# A minibinder against a Bacteroidota winged helix-turn-helix regulator

A tryptophan on a helix near the target's C-terminus is the landmark of this site, which also takes in a shorter helix and neighbouring loops. The target is a winged helix-turn-helix transcriptional regulator from Bacteroidota, possibly a single domain, and the binder is a 73-residue helical miniprotein. Every structure and effect here is a computational prediction, with no binding measured.

Target sequence: MGAAICCVLENGKMRFGELKKSIQGITERMLTLQLRKMEANKLIKRTVYAEVPPRVEYEMTSITRELDPIIKELQAWGEKHRKMMEHT

Starting binder: MKLFKRLIEEASQDPRIKEILETLLSIFETMAMLAQNEYNNRKKKGEDTEEIKRMIEMLEDTEYTLKEIISSA

A model of the two together, with the target as the first chain:
Amino acid sequence: MGAAICCVLENGKMRFGELKKSIQGITERMLTLQLRKMEANKLIKRTVYAEVPPRVEYEMTSITRELDPIIKELQAWGEKHRKMMEHT
Amino acid sequence: MKLFKRLIEEASQDPRIKEILETLLSIFETMAMLAQNEYNNRKKKGEDTEEIKRMIEMLEDTEYTLKEIISSA
Repeated sequence: MGAAICCVLENGKMRFGELKKSIQGITERMLTLQLRKMEANKLIKRTVYAEVPPRVEYEMTSITRELDPIIKELQAWGEKHRKMMEHT
Repeated sequence: MKLFKRLIEEASQDPRIKEILETLLSIFETMAMLAQNEYNNRKKKGEDTEEIKRMIEMLEDTEYTLKEIISSA
């Protein structure tokens, strides 16, 4: 569940309902707010297809894909710090 | 530690990078809240919680590092 929106989108484009199902416990309001924040910062791309009803898909931008190894390094540093504090 | 120092430097020089880091922190805070809620639900039901506890630890470790970088920039 962690960086779940990013992890789920690693596999390609997804619709809102598919994202909601993939993230256990998230409400529609929470997902909408997070997607808005990510879109505003260019972390995801939102595409609206003119269909009836309209199809909306989300996908990671290229810069967000570059963040994956960075996020893993941040987690590792935090883990190292946590373990250091446990032994002191 | 190279990445830690580089991110502080870049966020200090480019406000857009700092804003991106703050957005990531918001995402991890939201996920940690969801994981904590799920932990509490499983505990009430007597279900296994080991996987969700590890997920909470990972989220909190990432939050800690992001907070340190943002506050230092």

Substitutions are always in the binder. Each design is made from, and compared with, the baseline, meaning the best design so far.

## The long helix and the Lys37–Asn41 face

The first design is p.Asp61Gly + p.Thr65Ser. Asp61 lies against target Gly78 and Glu79 and forms a salt bridge with Arg82. Thr65 hydrogen-bonds to the backbone of target Leu74 and Gly78 and touches Leu74 and Trp77. Predicted affinity rises above the starting binder's, and this becomes the baseline. Ser65 keeps the backbone bonds, Gly61 only grazes the target, and binder Glu60 takes over the bridge to Arg82. Smaller side chains may let the helices sit closer, though neither substitution is tested alone.

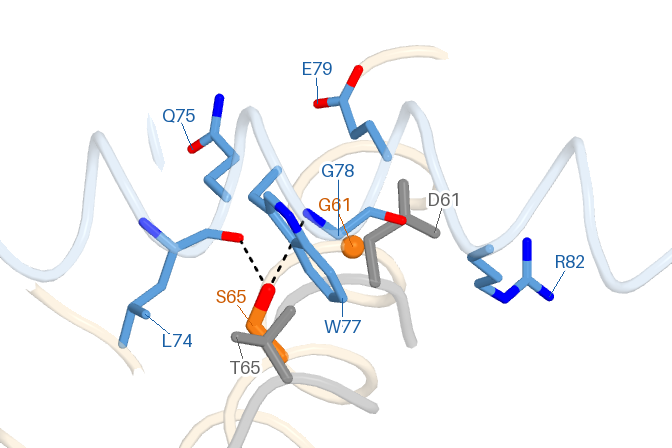
p.Asp61Gly + p.Thr65Ser beside target Leu74, Trp77, Gly78 and Arg82, with old side chains gray, new ones orange and target residues blue. Only one of the repeated predictions is pictured each time, with dashes for its possible hydrogen bonds; some don't hold up in repeat predictions, and the text doesn't count them.

In p.Met1His + p.Ser26Gln, the outgoing Met1 brushes target Trp77, and Ser26 hydrogen-bonds to target Gln34 and Lys37. Under this pair, predicted binding is worse. His1 skims target Glu73, while Gln26 bonds only to Lys37 and binder Thr30 also loses Gln34. The longer glutamine may disrupt a closely spaced polar network.

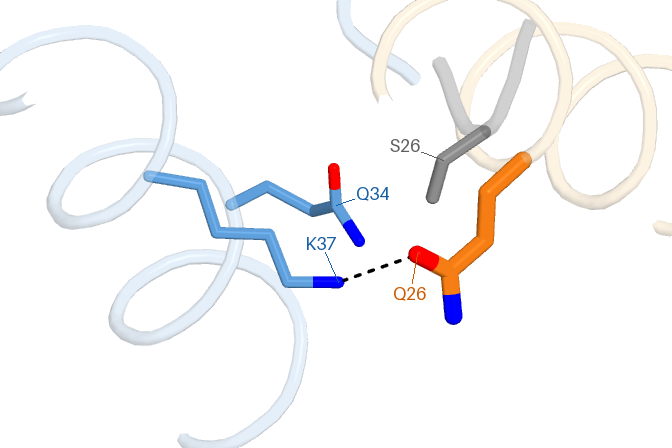
p.Ser26Gln with target Gln34 and Lys37.

The design p.Glu19Asp + p.Glu60Asp shortens two acids, one resting on target Asn41 and the other paired with target Arg82. It is modelled to bind about as tightly as the baseline, which stays. Asp19 hardly reaches Asn41, and Asp60 touches Arg82 without a salt bridge. Neither original contact seems essential.

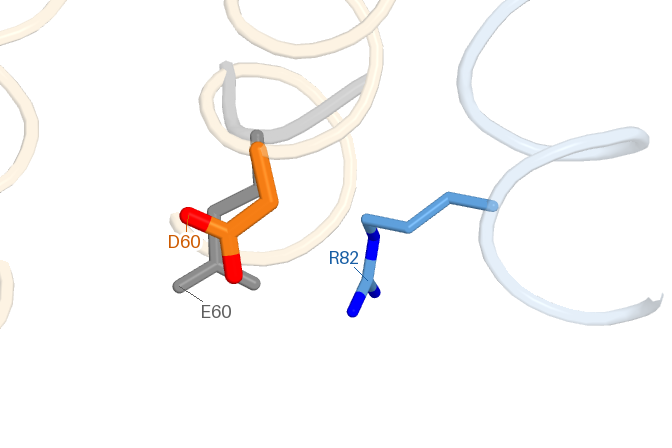
p.Glu60Asp with target Arg82.

Next, p.Glu19Ser alone replaces the glutamate lying on target Asn41. Its computed affinity climbs above the baseline's, and it is carried forward. Ser19 hydrogen-bonds to Asn41, suggesting that a short hydroxyl side chain is better placed for this amide than either acid.

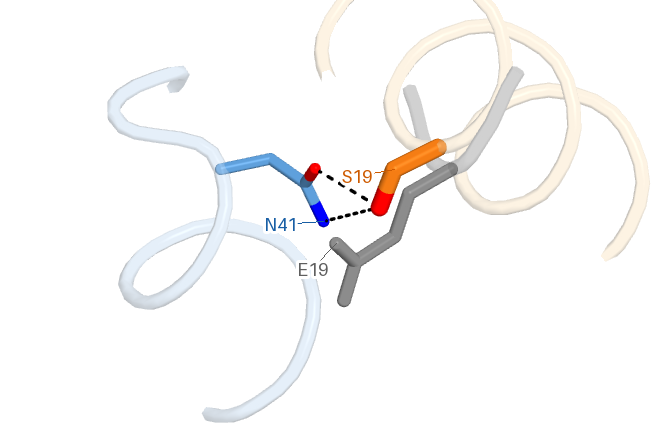
p.Glu19Ser with target Asn41.

The substitution p.Ser65Ala removes the hydroxyl that bonds to the backbone of target Leu74 and Gly78. Predicted binding is worse, so serine stays. Ala65 touches Leu74 and target Trp77 but cannot make those bonds, and binder Glu57 loses a salt bridge to target Lys83. The hydroxyl probably anchors this helix where the target's glycine leaves the backbone accessible.

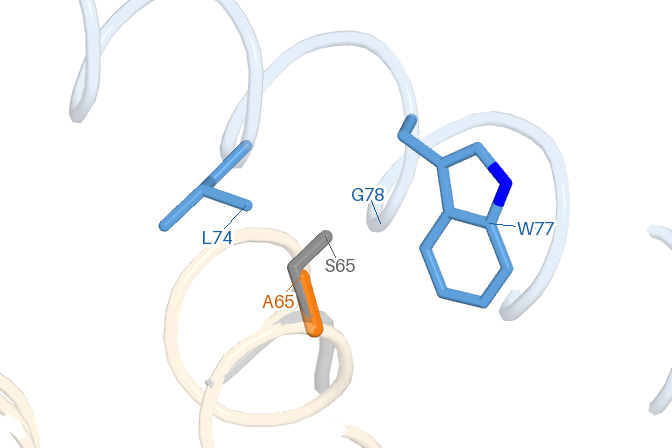
p.Ser65Ala with target Leu74, Trp77 and Gly78.

## The edges of the site

With p.Met1Ser, the binder gives up the terminal methionine that now rests on target Trp77. This variant is expected to bind more tightly and becomes the baseline. Ser1 makes no lasting target contact, while binder Ile27 gains one with target Gly2. The contacts do not clearly explain the gain.

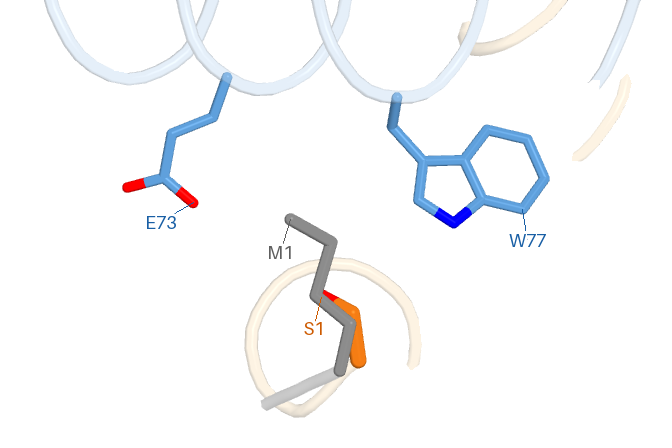
p.Met1Ser with target Glu73 and Trp77.

The pair p.Ser26Glu + p.Leu34Ile alters the serine bonded to target Gln34 and Lys37 and the leucine covering target Gly25, Ile26 and Met30. Predicted affinity sinks below the baseline's. Glu26 only grazes Lys37, Ile34 trades Gly25 for the target's Met1, and binder Glu38 loses its hydrogen bond to target Gln24. Either the lost polar bonds or isoleucine's branched shape could be responsible.

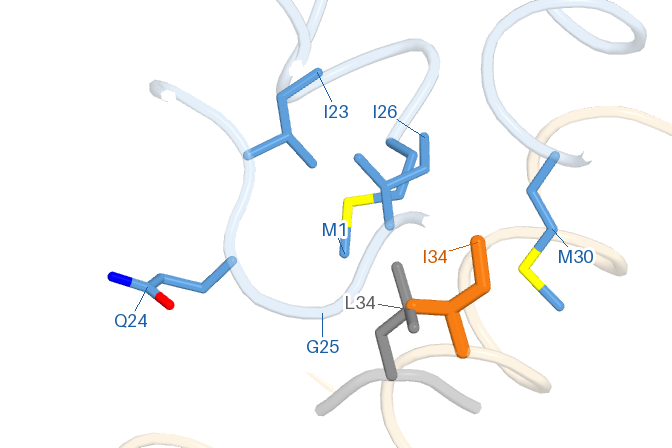
p.Leu34Ile with target Met1, Gly25, Ile26 and Met30.

In p.Glu60Phe, an aromatic ring replaces the salt-bridge partner of target Arg82. Computed binding is essentially unaffected, and the baseline keeps glutamate. Phe60 lies against Arg82. As with aspartate earlier, contact without a salt bridge appears sufficient here.

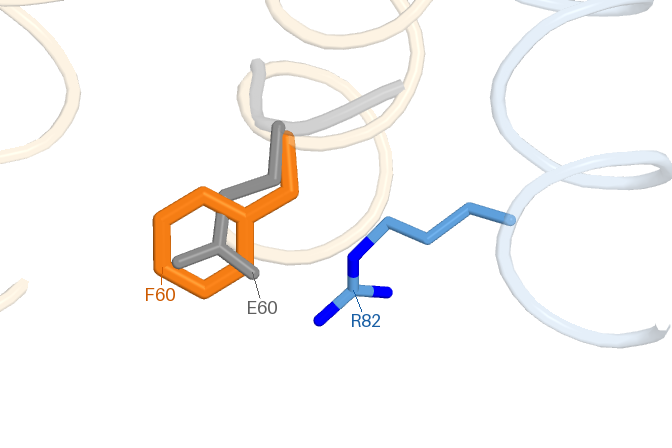
p.Glu60Phe with target Arg82.

## The middle of the long helix

The design p.Glu60Ala + p.Gly61Trp + p.Leu66Gly changes the partner of target Arg82, the glycine skimming target Gly78 and its neighbours, and a leucine touching target Leu74. It is predicted to bind far less tightly than the baseline. No reliable complex emerges, so new contacts cannot be read. Tryptophan plausibly crowds the gap between the helices, and glycine at 66 may weaken both packing and helix stability, but their effects cannot be separated.

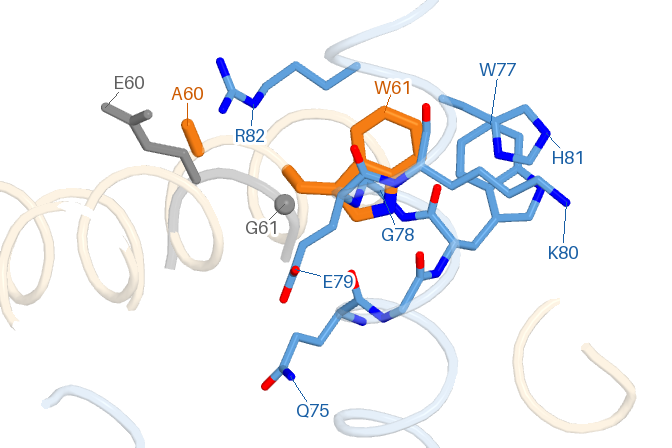
p.Gly61Trp and p.Glu60Ala, laid onto the earlier design's pose, with target Trp77, Gly78, Glu79 and Arg82.

In p.Ile27Leu + p.Glu38Arg + p.Met58Arg, Ile27 starts against target Gly2 and Met38, Glu38 bonds to target Gln24, and Met58 rests on target Gln75. Predicted affinity rises, and all three substitutions enter the baseline. Leu27 touches target Ile5, Arg38 lies along Gln24, and Arg58 keeps the Gln75 contact. Leucine may fit the nonpolar patch better, and arginine suits polar edges, but no single substitution can claim the gain.

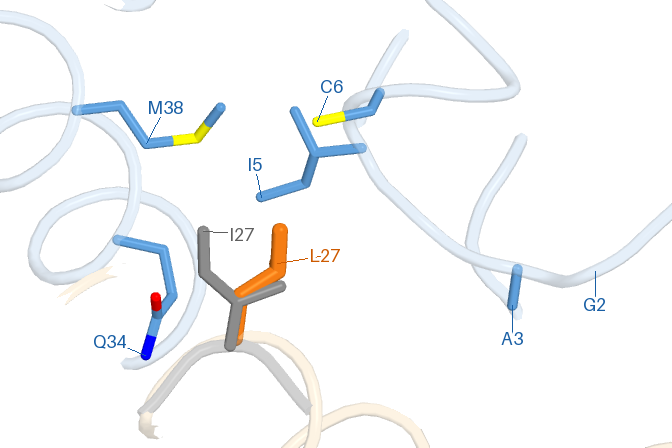
p.Ile27Leu with target Gly2, Ala3, Ile5 and Met38.

## Asn41 and the surface around Trp77

The substitution p.Ser19Thr adds a methyl group to the serine hydrogen-bonded to target Asn41. Predicted binding is far worse, and serine remains. Thr19 hardly touches Asn41, and the bridge from binder Glu57 to target Lys83 disappears. Branching may turn the hydroxyl away, but the acids also lacked this bond, so its loss alone does not explain so large a drop.

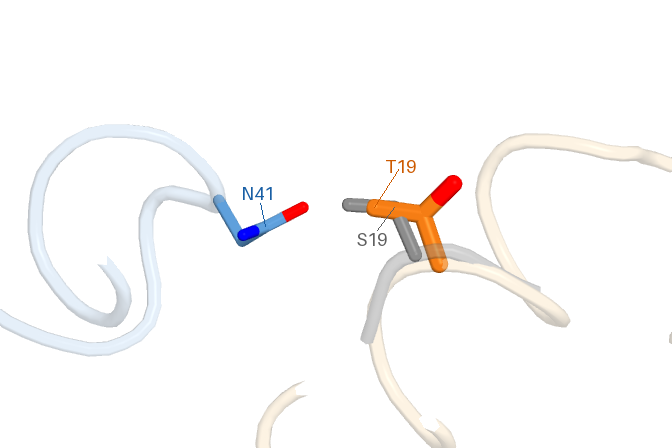
p.Ser19Thr with target Asn41.

The pair p.Phe4Ile + p.Leu24Ala shrinks a ring that sits on target Leu74 and Trp77 and a leucine that brushes target Leu43, Leu67 and Ile71. The variant is modelled to bind less tightly than the baseline. Ile4 keeps Trp77 but loses Leu74, and Ala24 has no persistent target contact. Thinner hydrophobic packing at either position is a likely cause.

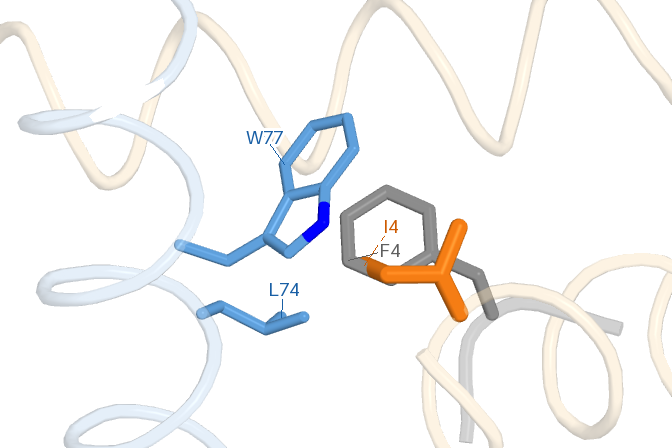
p.Phe4Ile with target Leu74 and Trp77.

In p.Glu57Leu + p.Tyr64Lys, the original glutamate pairs with target Lys83, and the tyrosine spans target Trp77, Gly78, His81 and Arg82. Predicted affinity falls far below the baseline's. The binder has no dependable placement, leaving new contacts unknown. Lysine probably replaces the broad ring poorly and puts positive charge near Arg82, although the loss of Glu57 may contribute.

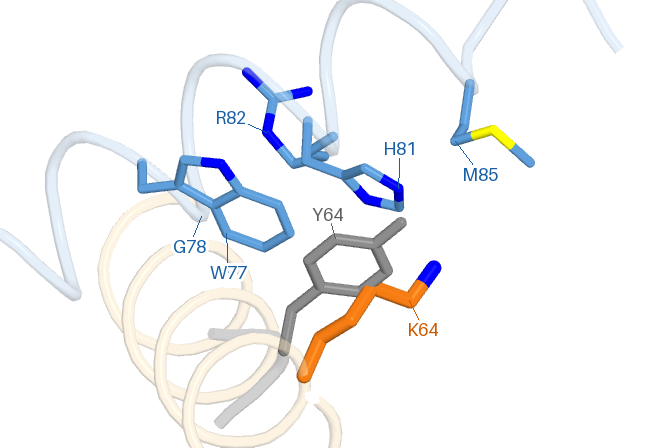
p.Tyr64Lys with target Trp77, Gly78, His81 and Arg82.

## The target's N-terminus and the Gln24–Met30 patch

The design p.Met31Ala + p.Gln36His changes a methionine touching target Ala4 and a glutamine with no regular target contact. Computed binding is better, and both join the baseline. Ala31 lightly meets target Ala3 and Ala4, and His36 makes no stable contact. Binder Phe28 gains target Gly2, while binder Ile20 and Leu27 lose target Leu43 and Ile5, respectively. Less bulk may give the target's N-terminus room, though histidine's share is unknown.

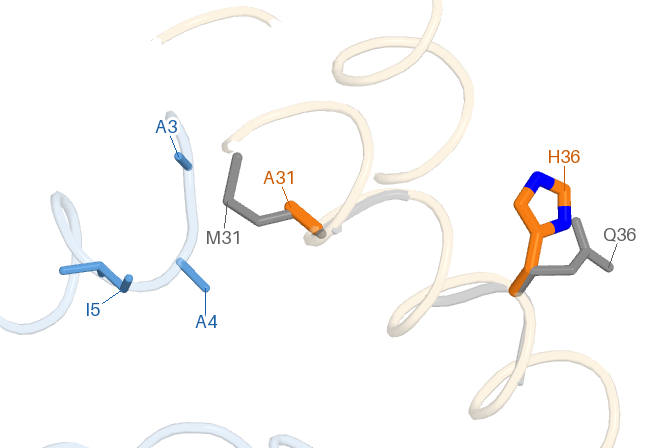
p.Met31Ala and p.Gln36His with target Ala3, Ala4 and Ile5.

With p.Leu3Ile + p.Arg16Ala + p.Leu34Lys, the outgoing Leu3 touches target Ile70 and Glu73, Arg16 grazes target Asn41, and Leu34 covers target Gly25 and Ile26. This variant is expected to bind far less tightly than the baseline. Ile3 retains only Glu73, Ala16 loses contact, and Lys34 merely brushes target Met30. Neighbouring packing also thins. A charge on this nonpolar patch is a plausible culprit, as is the lost Ile70 contact.

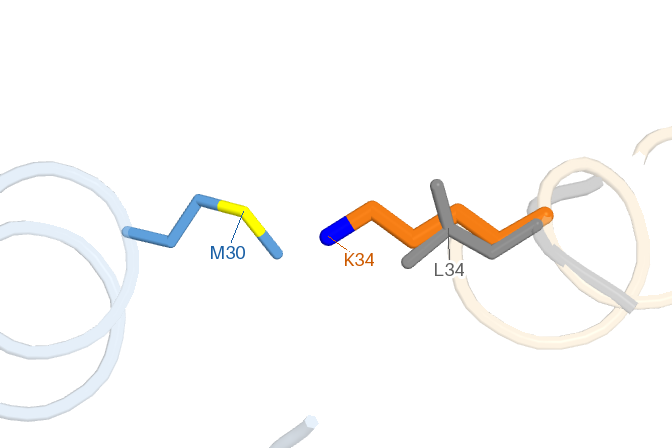
p.Leu34Lys with target Met30, the old binder laid onto the new pose.

In p.Ser26Glu + p.Arg38Asn + p.Thr62Asn, Ser26 starts bonded to target Gln34 and Lys37, Arg38 bonded to target Gln24, and Thr62 against target Gln75. Predicted affinity drops below the baseline's. Glu26 now forms a salt bridge with Lys37, and Asn62 bonds to the Gln75 backbone. However, Glu26 misses Gln34, Asn38 scarcely reaches Gln24, and binder Arg54 loses its bridge to target Glu79. The new bonds apparently fail to repay these losses.

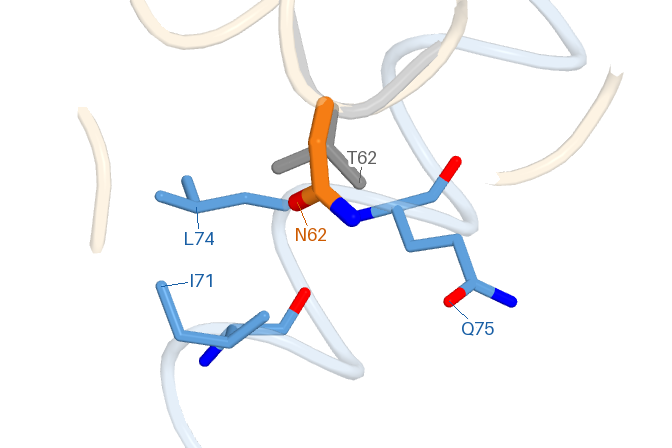
p.Thr62Asn with target Ile71, Leu74 and Gln75.

## The interface as a whole

The best design carries p.Met1Ser + p.Glu19Ser + p.Ile27Leu + p.Met31Ala + p.Gln36His + p.Glu38Arg + p.Met58Arg + p.Asp61Gly + p.Thr65Ser. It is predicted to bind far better than the starting binder, with a confidently modelled interface.

Final binder: SKLFKRLIEEASQDPRIKSILETLLSLFETAAMLAHNRYNNRKKKGEDTEEIKRMIERLEGTEYSLKEIISSA

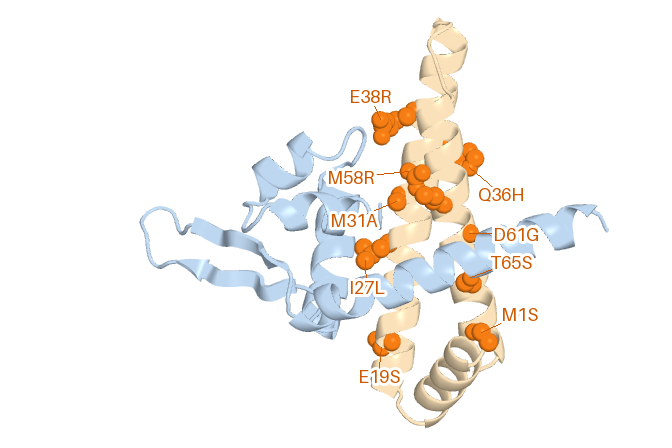
The final complex, with the target pale blue, the binder pale orange and side chains that differ from the start as orange spheres.

The predictions favor small hydroxyl side chains at the polar anchors: binder Ser19 at target Asn41, Ser65 at the backbone of target Leu74 and Gly78, and Ser26 at target Gln34 and Lys37. Single substitutions support the first two, while the case for Ser26 rests on combined changes.

Around these, the predictions favor hydrophobic cover, with binder Leu3 on target Ile70, Phe4 on Leu74 and Trp77, Leu66 on Leu74, Tyr64 across Trp77 to Arg82, and Leu34 on Gly25 and Ile26. They lean toward small residues at binder positions 1, 31 and 61, and accept arginine at 38 and 58. Position 60 tolerates an acid or an aromatic ring.

They disfavor threonine at binder position 19 and alanine at 65. On evidence from combined substitutions, they also argue against longer side chains at 26, bulk at 61, trimming the hydrophobic residues at 4, 24 and 66, and lysine at 34 or 64.